# A nanobody against a bacterial cupin, side chain by side chain

The target was a cupin domain-containing protein from bacteria.

Target sequence: MPFIAHHDAPAFSLHGASFTGLASPTRGATETAVWLVALAPGTPGTPHQLTREEVFIGLEGQASATVGDETHEITPGSALIVPAHTTFTINNHSDAPFRAVAVLPVGGQAMLAGQAPFTPPWAA

Starting nanobody, numbered sequentially along the chain: QLQLVESGGGLVQAGGSMRLSCAASGSIDNYWMGWHRQAPGKQRELVAAIRNELAVYDDSVKGRFTISRDNTKNTVYLQMNSLKVEDTAVYYCARYNNSTFKPEYWGQGTQVTVSS

Backbone model:
Amino acid sequence: MPFIAHHDAPAFSLHGASFTGLASPTRGATETAVWLVALAPGTPGTPHQLTREEVFIGLEGQASATVGDETHEITPGSALIVPAHTTFTINNHSDAPFRAVAVLPVGGQAMLAGQAPFTPPWAA
Amino acid sequence: QLQLVESGGGLVQAGGSMRLSCAASGSIDNYWMGWHRQAPGKQRELVAAIRNELAVYDDSVKGRFTISRDNTKNTVYLQMNSLKVEDTAVYYCARYNNSTFKPEYWGQGTQVTVSS
């Protein structure tokens, strides 16, 4: 079915980050993976890359994003485009939660320095 | 093929702690390994998963459970603290396909029963 109710969406925690899996192959998507990300107040990011382009759309709060050597602030209604194979980090330096939508093509994988690519649980 | 053997389950009072172990017959290095649980009448659900140093948790166990691994023993652990009656389930170890994040190999399961 093409509909995922919020209460049916799995939630994953990773330190101060929370990920709510919405669209993905497990939940019936064939081309586009979509999840919600929330960063608790003061949450630092982890530098990483994706094998495909990832787009973030700010929903609530603010976060500082570094993509390659550029730094931007993500706020509600803004979009961040992270090109494939480009190191990026998103940090919530504020005292309020940051929330965004993340979009990645199905089959996109995360890469941490020195490690083989893997599909994140929320995008699988 | 790969075999996974869970141990450490049993009966524990609410508020207590328990550690589960999962011994793999082959390498767990660079694989997603995880714990799932199945309560009576419910579907098997992910509890926690780990790949190298990256650990993820279902929100229902965050802050109470810790997944860890020892690659020299090909063993994955689940430390369960502050146990609640709703944690009662059969707990299964799994090794995942890294590209799809789908379990490919399962252990036999170990019962955890939390009494009030």

All structures and outcomes here were computed, and none was confirmed by experiment.

## The nanobody's loops and target residues 115 to 124

The first design made the substitution Phe101Met in CDR3, where the phenylalanine lay against the target's Pro121 and Ala124. It was predicted to impair binding, and the starting nanobody remained the incumbent. The variant could not be placed on the target with confidence. Aromatic rings stack well on proline, and a flexible methionine may have been a poor substitute for that flat face.

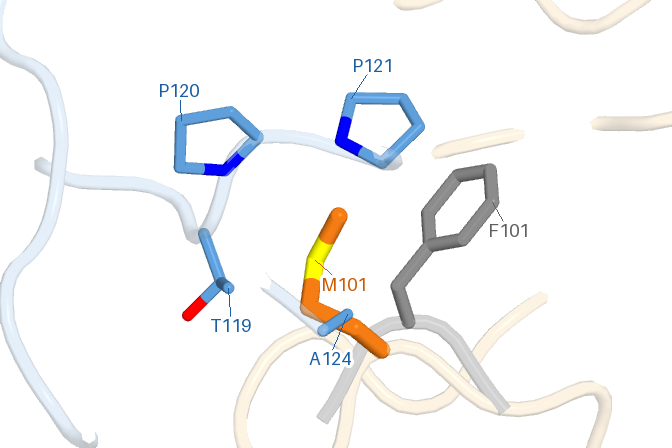
Phe101Met laid onto the earlier pose, with the old side chain in gray, the new one in orange, and target residues Thr119, Pro120, Pro121 and Ala124 in blue. Here and below, any dashes link polar atoms that lie close in one sampled model; the discussion ignores those that don't recur across predictions.

Arg51Phe replaced a CDR2 arginine that hydrogen-bonded to the target's Gln115 and the backbone of Ala116, while resting on Phe118. Predicted affinity was higher, and this design became the incumbent. Phe51 kept the contact with Phe118 but gave up the hydrogen bonds, and the binder's Val56 eased away from target Pro121. Pairing aromatic rings was probably worth more here than polar bonds that had to compete with water.

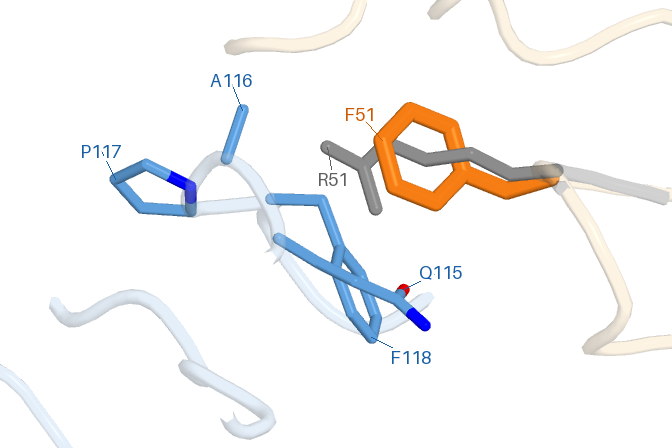
Arg51Phe with target residues Gln115, Ala116, Pro117 and Phe118.

Leu54Tyr/Asn98Ile/Ser99Gly altered two loops together. In CDR2, Leu54 touched the target's Leu14 and Phe118, while in CDR3 the backbones of Asn98 and Ser99 hydrogen-bonded to target Thr119. The result was a large predicted loss, with no reliable model of the complex. Tyrosine may have crowded its neighbors, or the CDR3 substitutions may have changed the loop's shape, but their effects could not be separated.

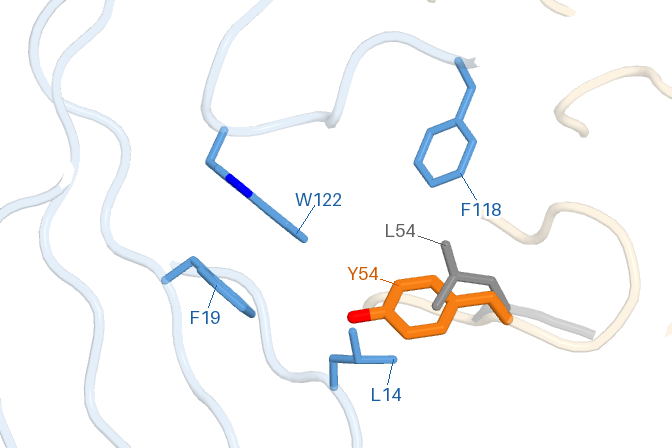
Leu54Tyr overlaid on the earlier pose, among target residues Leu14, Phe19, Phe118 and Trp122.

Next came Trp32Leu/Asn52His/Asp58Tyr. Trp32 in CDR1 covered the target's Phe118 and Pro121, whereas Asn52 and Asp58 in CDR2 only grazed target Gln115 and Ala11, respectively. This design ranked far lower than the incumbent and had no well-defined binding position. Losing the broad tryptophan ring was a plausible cause, although either accompanying substitution could have contributed.

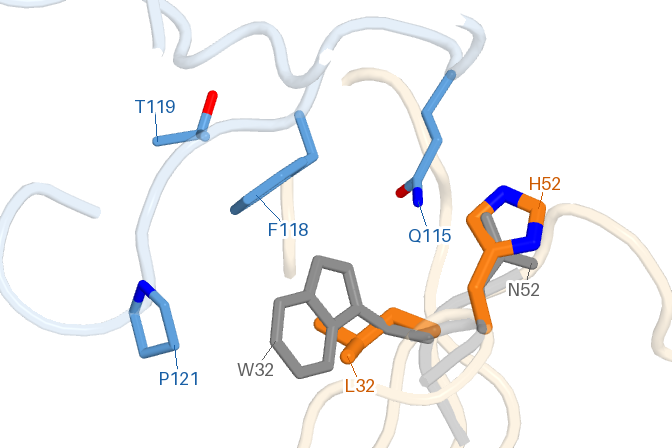
Trp32Leu/Asn52His on the earlier pose, with target residues Gln115, Phe118, Thr119 and Pro121.

## Individual positions across the three CDRs

Val56Thr swapped a methyl group for a hydroxyl in CDR2, where the valine lightly brushed the target's Phe12, Ser13, Pro121 and Trp122. Predicted affinity was much lower, and the complex became uncertain. The two side chains are nearly the same size, so the likely problem was a polar group in largely hydrophobic surroundings.

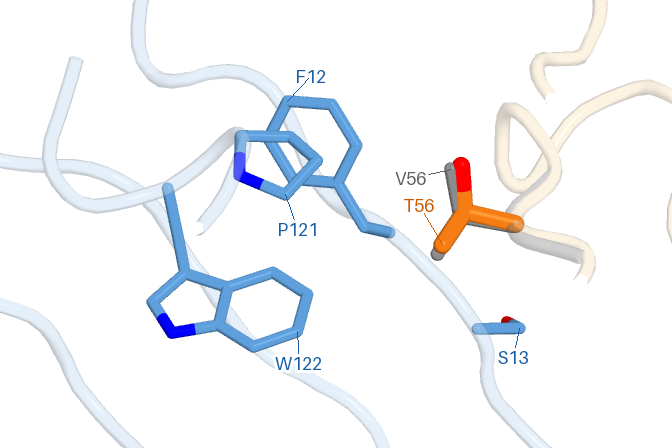
Val56Thr superimposed on the earlier pose, near target residues Phe12, Ser13, Pro121 and Trp122.

In CDR3, Asn98Ser shortened a residue whose backbone paired with the backbone of target Thr119. The substitution was predicted to impair binding severely, and no trustworthy arrangement emerged. Serine has the same backbone groups, so that hydrogen bond alone did not explain the result. The asparagine side chain may have helped hold the loop in shape.

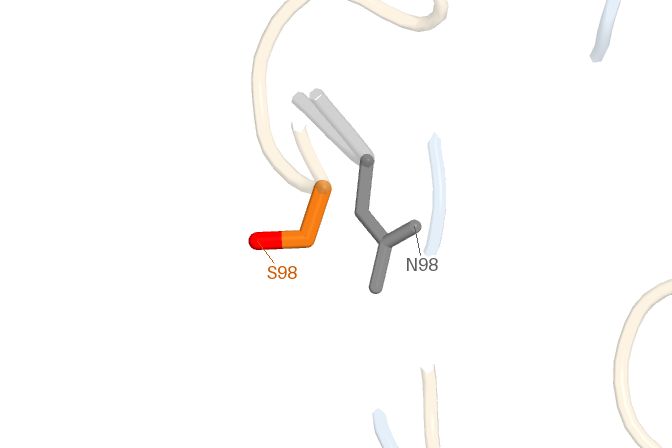
Asn98Ser on the earlier pose, with no target residue close enough to be drawn.

Phe101Tyr added a hydroxyl to the CDR3 ring that met the target's Pro121 and Ala124. A large predicted loss followed, and the new contacts could not be established. An aromatic ring alone was apparently insufficient. Since methionine had also ranked lower, the site may have favored a side chain that was both flat and nonpolar.

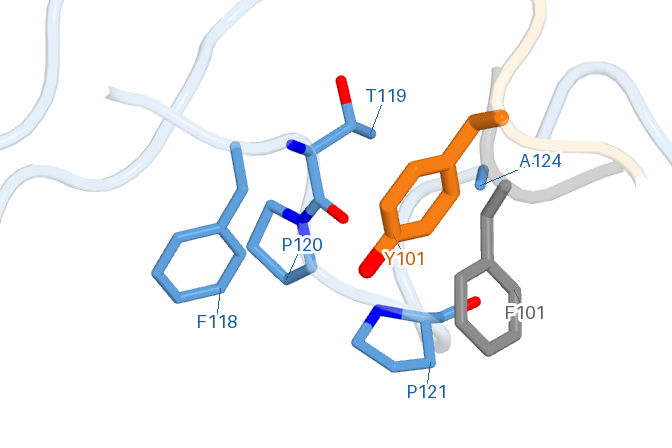
Phe101Tyr laid onto the earlier pose, beside target residues Phe118 to Pro121 and Ala124.

Asp29Asn removed a negative charge from a CDR1 position with no consistent target contact. Predicted affinity was essentially unchanged, and the substitution was not kept. Asn29 made no lasting contact either, which probably explained why the charge mattered so little.

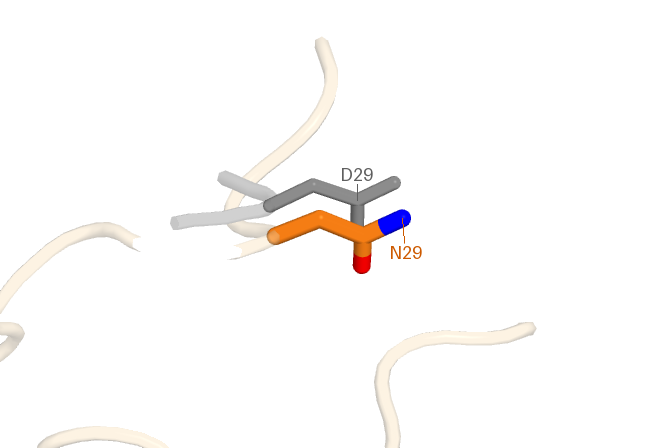
Asp29Asn, with no target residue near enough to appear.

Ser99Ile put a branched, hydrophobic side chain on a CDR3 residue whose backbone bonded to target Thr119. The design ranked far lower, with no dependable placement on the target. Isoleucine is bulkier than serine and prefers a narrower range of backbone angles, so it may have distorted the loop.

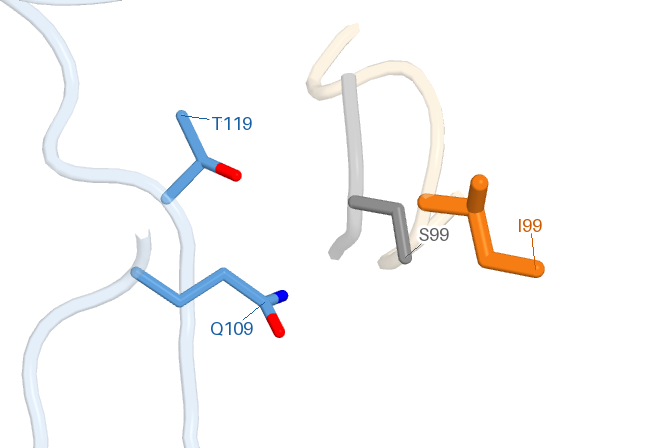
Ser99Ile overlaid on the earlier pose, with target residues Gln109 and Thr119.

## Around the target's Gln115 and Ala11

Glu53His changed a CDR2 glutamate that only skimmed the target's Gln115. It ranked about level with the incumbent and was not carried forward. His53 had no stable contact with the target. Elsewhere, the binder's Val56 gained packing against target Leu14 while its Phe101 lost contact with target Ala124, shifts that may have been minor or offset each other.

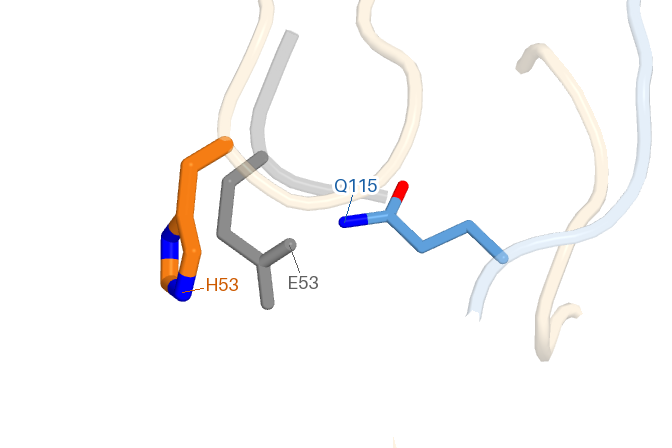
Glu53His beside target residue Gln115.

Trp32Ile/Asn52Met/Asp58Trp replaced the CDR1 tryptophan lying over the target's Phe118 and Pro121, along with the CDR2 residues at the fringes of target Gln115 and Ala11. Predicted affinity was far lower, and the modelled complex was unreliable. Both designs that removed Trp32 had now fared badly, which suggested a need for its ring. However, both had also changed binder positions 52 and 58.

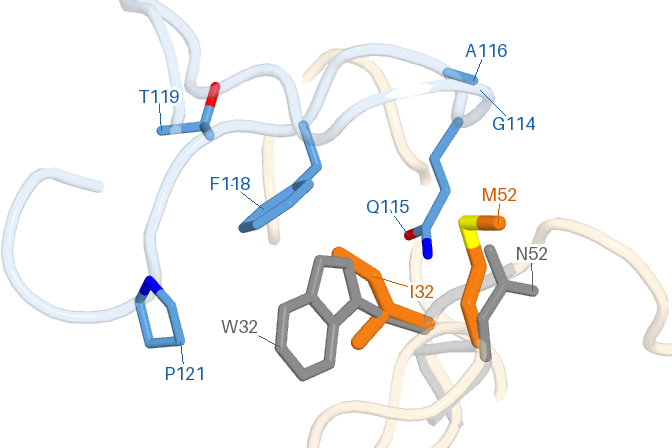
Trp32Ile/Asn52Met on the earlier pose, with target residues including Gln115, Phe118 and Pro121.

## CDR2 and the target strand around Phe12

Asp58Met changed only the CDR2 aspartate that had made glancing contact with target Ala11. It brought a predicted gain and joined Arg51Phe in the incumbent. Met58 settled against the target's Phe12, while the binder's Asp59 lost its packing on Ala11. A long, flexible, nonpolar side chain probably suited the aromatic surface better than a short, charged one.

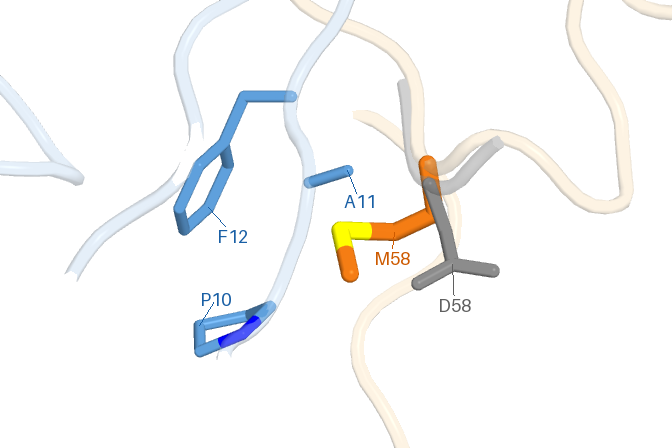
Asp58Met with target residues Pro10, Ala11 and Phe12.

Val56Leu added one carbon to a CDR2 side chain that by then rested on target Phe12. It was predicted to improve binding and was carried forward. Leu56 reached the target's Leu14 and Pro121 as well as Phe12. The binder's Asn98 also gained packing on target Phe118, although its Phe101 lost target Ala124. Leucine seemed to fill a hydrophobic space that valine had left partly empty, bridging two segments far apart in the target's sequence.

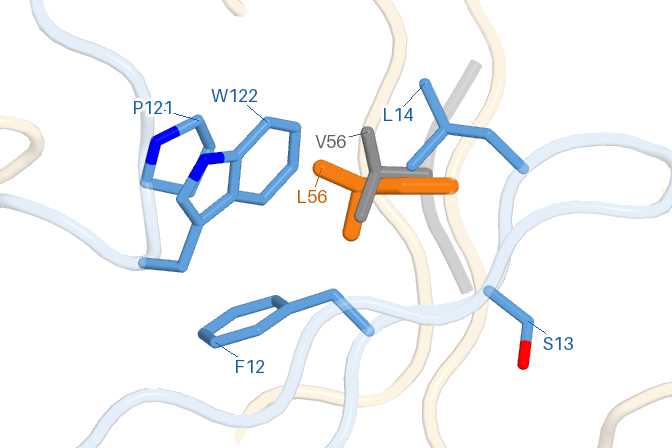
Val56Leu among target residues Phe12, Ser13, Leu14, Pro121 and Trp122.

## The rim at the target's Ala116 and Ala124

Asn30Asp/Tyr96His/Thr100Asn involved CDR1 and CDR3. The binder's Asn30 leaned on target Ala116, its Tyr96 had no persistent target contact, and its Thr100 just reached target Ala124. The design ranked higher and became the incumbent, with all three substitutions retained. Each new residue had the same target contacts as its predecessor, so the contacts did not explain the predicted gain, and no single substitution could be credited.

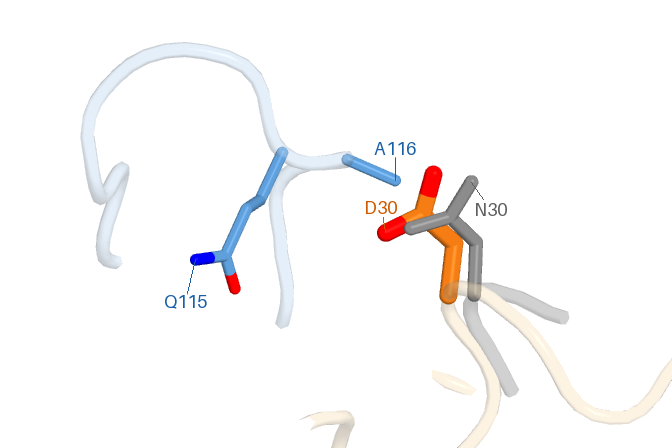
Asn30Asp beside target residues Gln115 and Ala116.

## Between the target's Phe12, Leu14 and Pro121

Leu56Trp introduced the largest side chain where the CDR2 leucine touched the target's Phe12, Leu14 and Pro121. The predicted loss was large, and no convincing complex was obtained. Tryptophan is largely hydrophobic, but its rigid double ring was probably too big for the space.

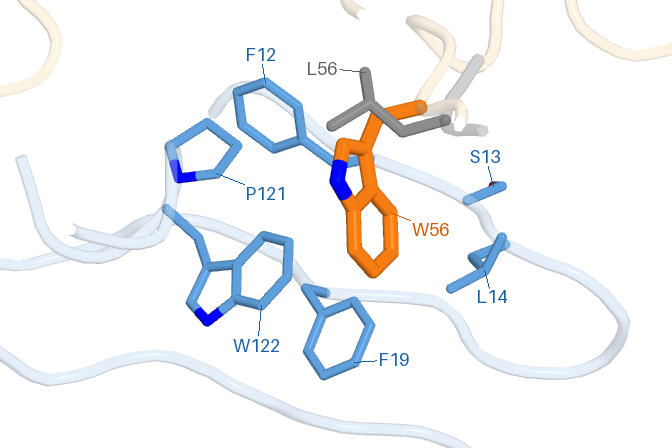
Leu56Trp with target residues Phe12, Ser13, Leu14, Phe19, Pro121 and Trp122.

Leu56Asp exchanged the same leucine, nestled against those nonpolar target residues, for a similarly shaped acid. Predicted affinity was much lower, so leucine stayed. The variant's position on the target was unresolved. As with threonine, burying a polar group was the likely cost, and here that group also carried a charge.

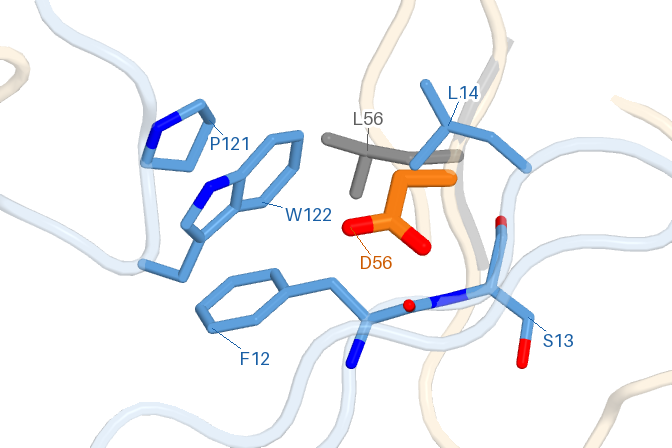
Leu56Asp laid onto the earlier pose, with target residues Phe12, Ser13, Leu14, Pro121 and Trp122.

## The whole interface

The best design carried Asn30Asp/Arg51Phe/Val56Leu/Asp58Met/Tyr96His/Thr100Asn. It ranked far higher than the starting nanobody, and its interface was predicted with confidence.

Final sequence: QLQLVESGGGLVQAGGSMRLSCAASGSIDDYWMGWHRQAPGKQRELVAAIFNELALYMDSVKGRFTISRDNTKNTVYLQMNSLKVEDTAVYYCARHNNSNFKPEYWGQGTQVTVSS

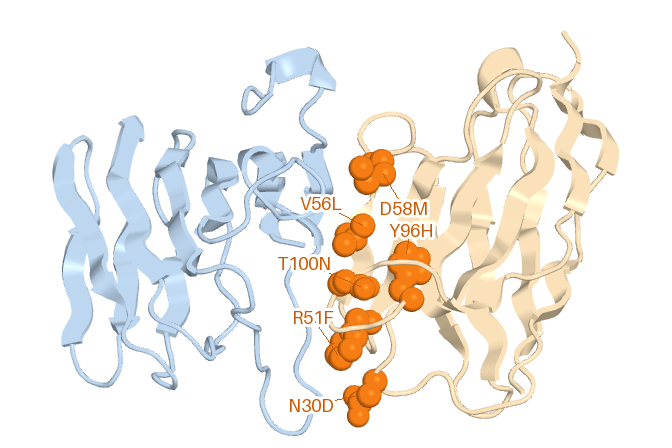
The final complex, with the target in pale blue, the binder in pale orange, and side chains that differ from the start as orange spheres.

The predictions favored a binder that covered the target's Phe12, Leu14, Phe118 and Pro121 with well-fitted nonpolar side chains. The binder's aromatic Trp32, Phe51 and Phe101 covered the Phe118 and Pro121 patch, while its Leu54, Leu56 and Met58 covered Phe12 and Leu14. Single substitutions supported phenylalanine at 51 and 101, leucine at 56 and methionine at 58. The case for Trp32 and Leu54 rested on contacts and combined substitutions.

Hydrogen bonds completed the modelled interface. The binder's Asn52 bonded to target Gln115, its Tyr57 backbone to target Ser13, and its Asn98 and Ser99 backbones to target Thr119. The predictions favored keeping asparagine and serine at 98 and 99, even though those bonds ran through the main chain. They argued against methionine or tyrosine at binder position 101, and against a polar, charged or oversized side chain at position 56, where a medium-sized aliphatic residue fitted best.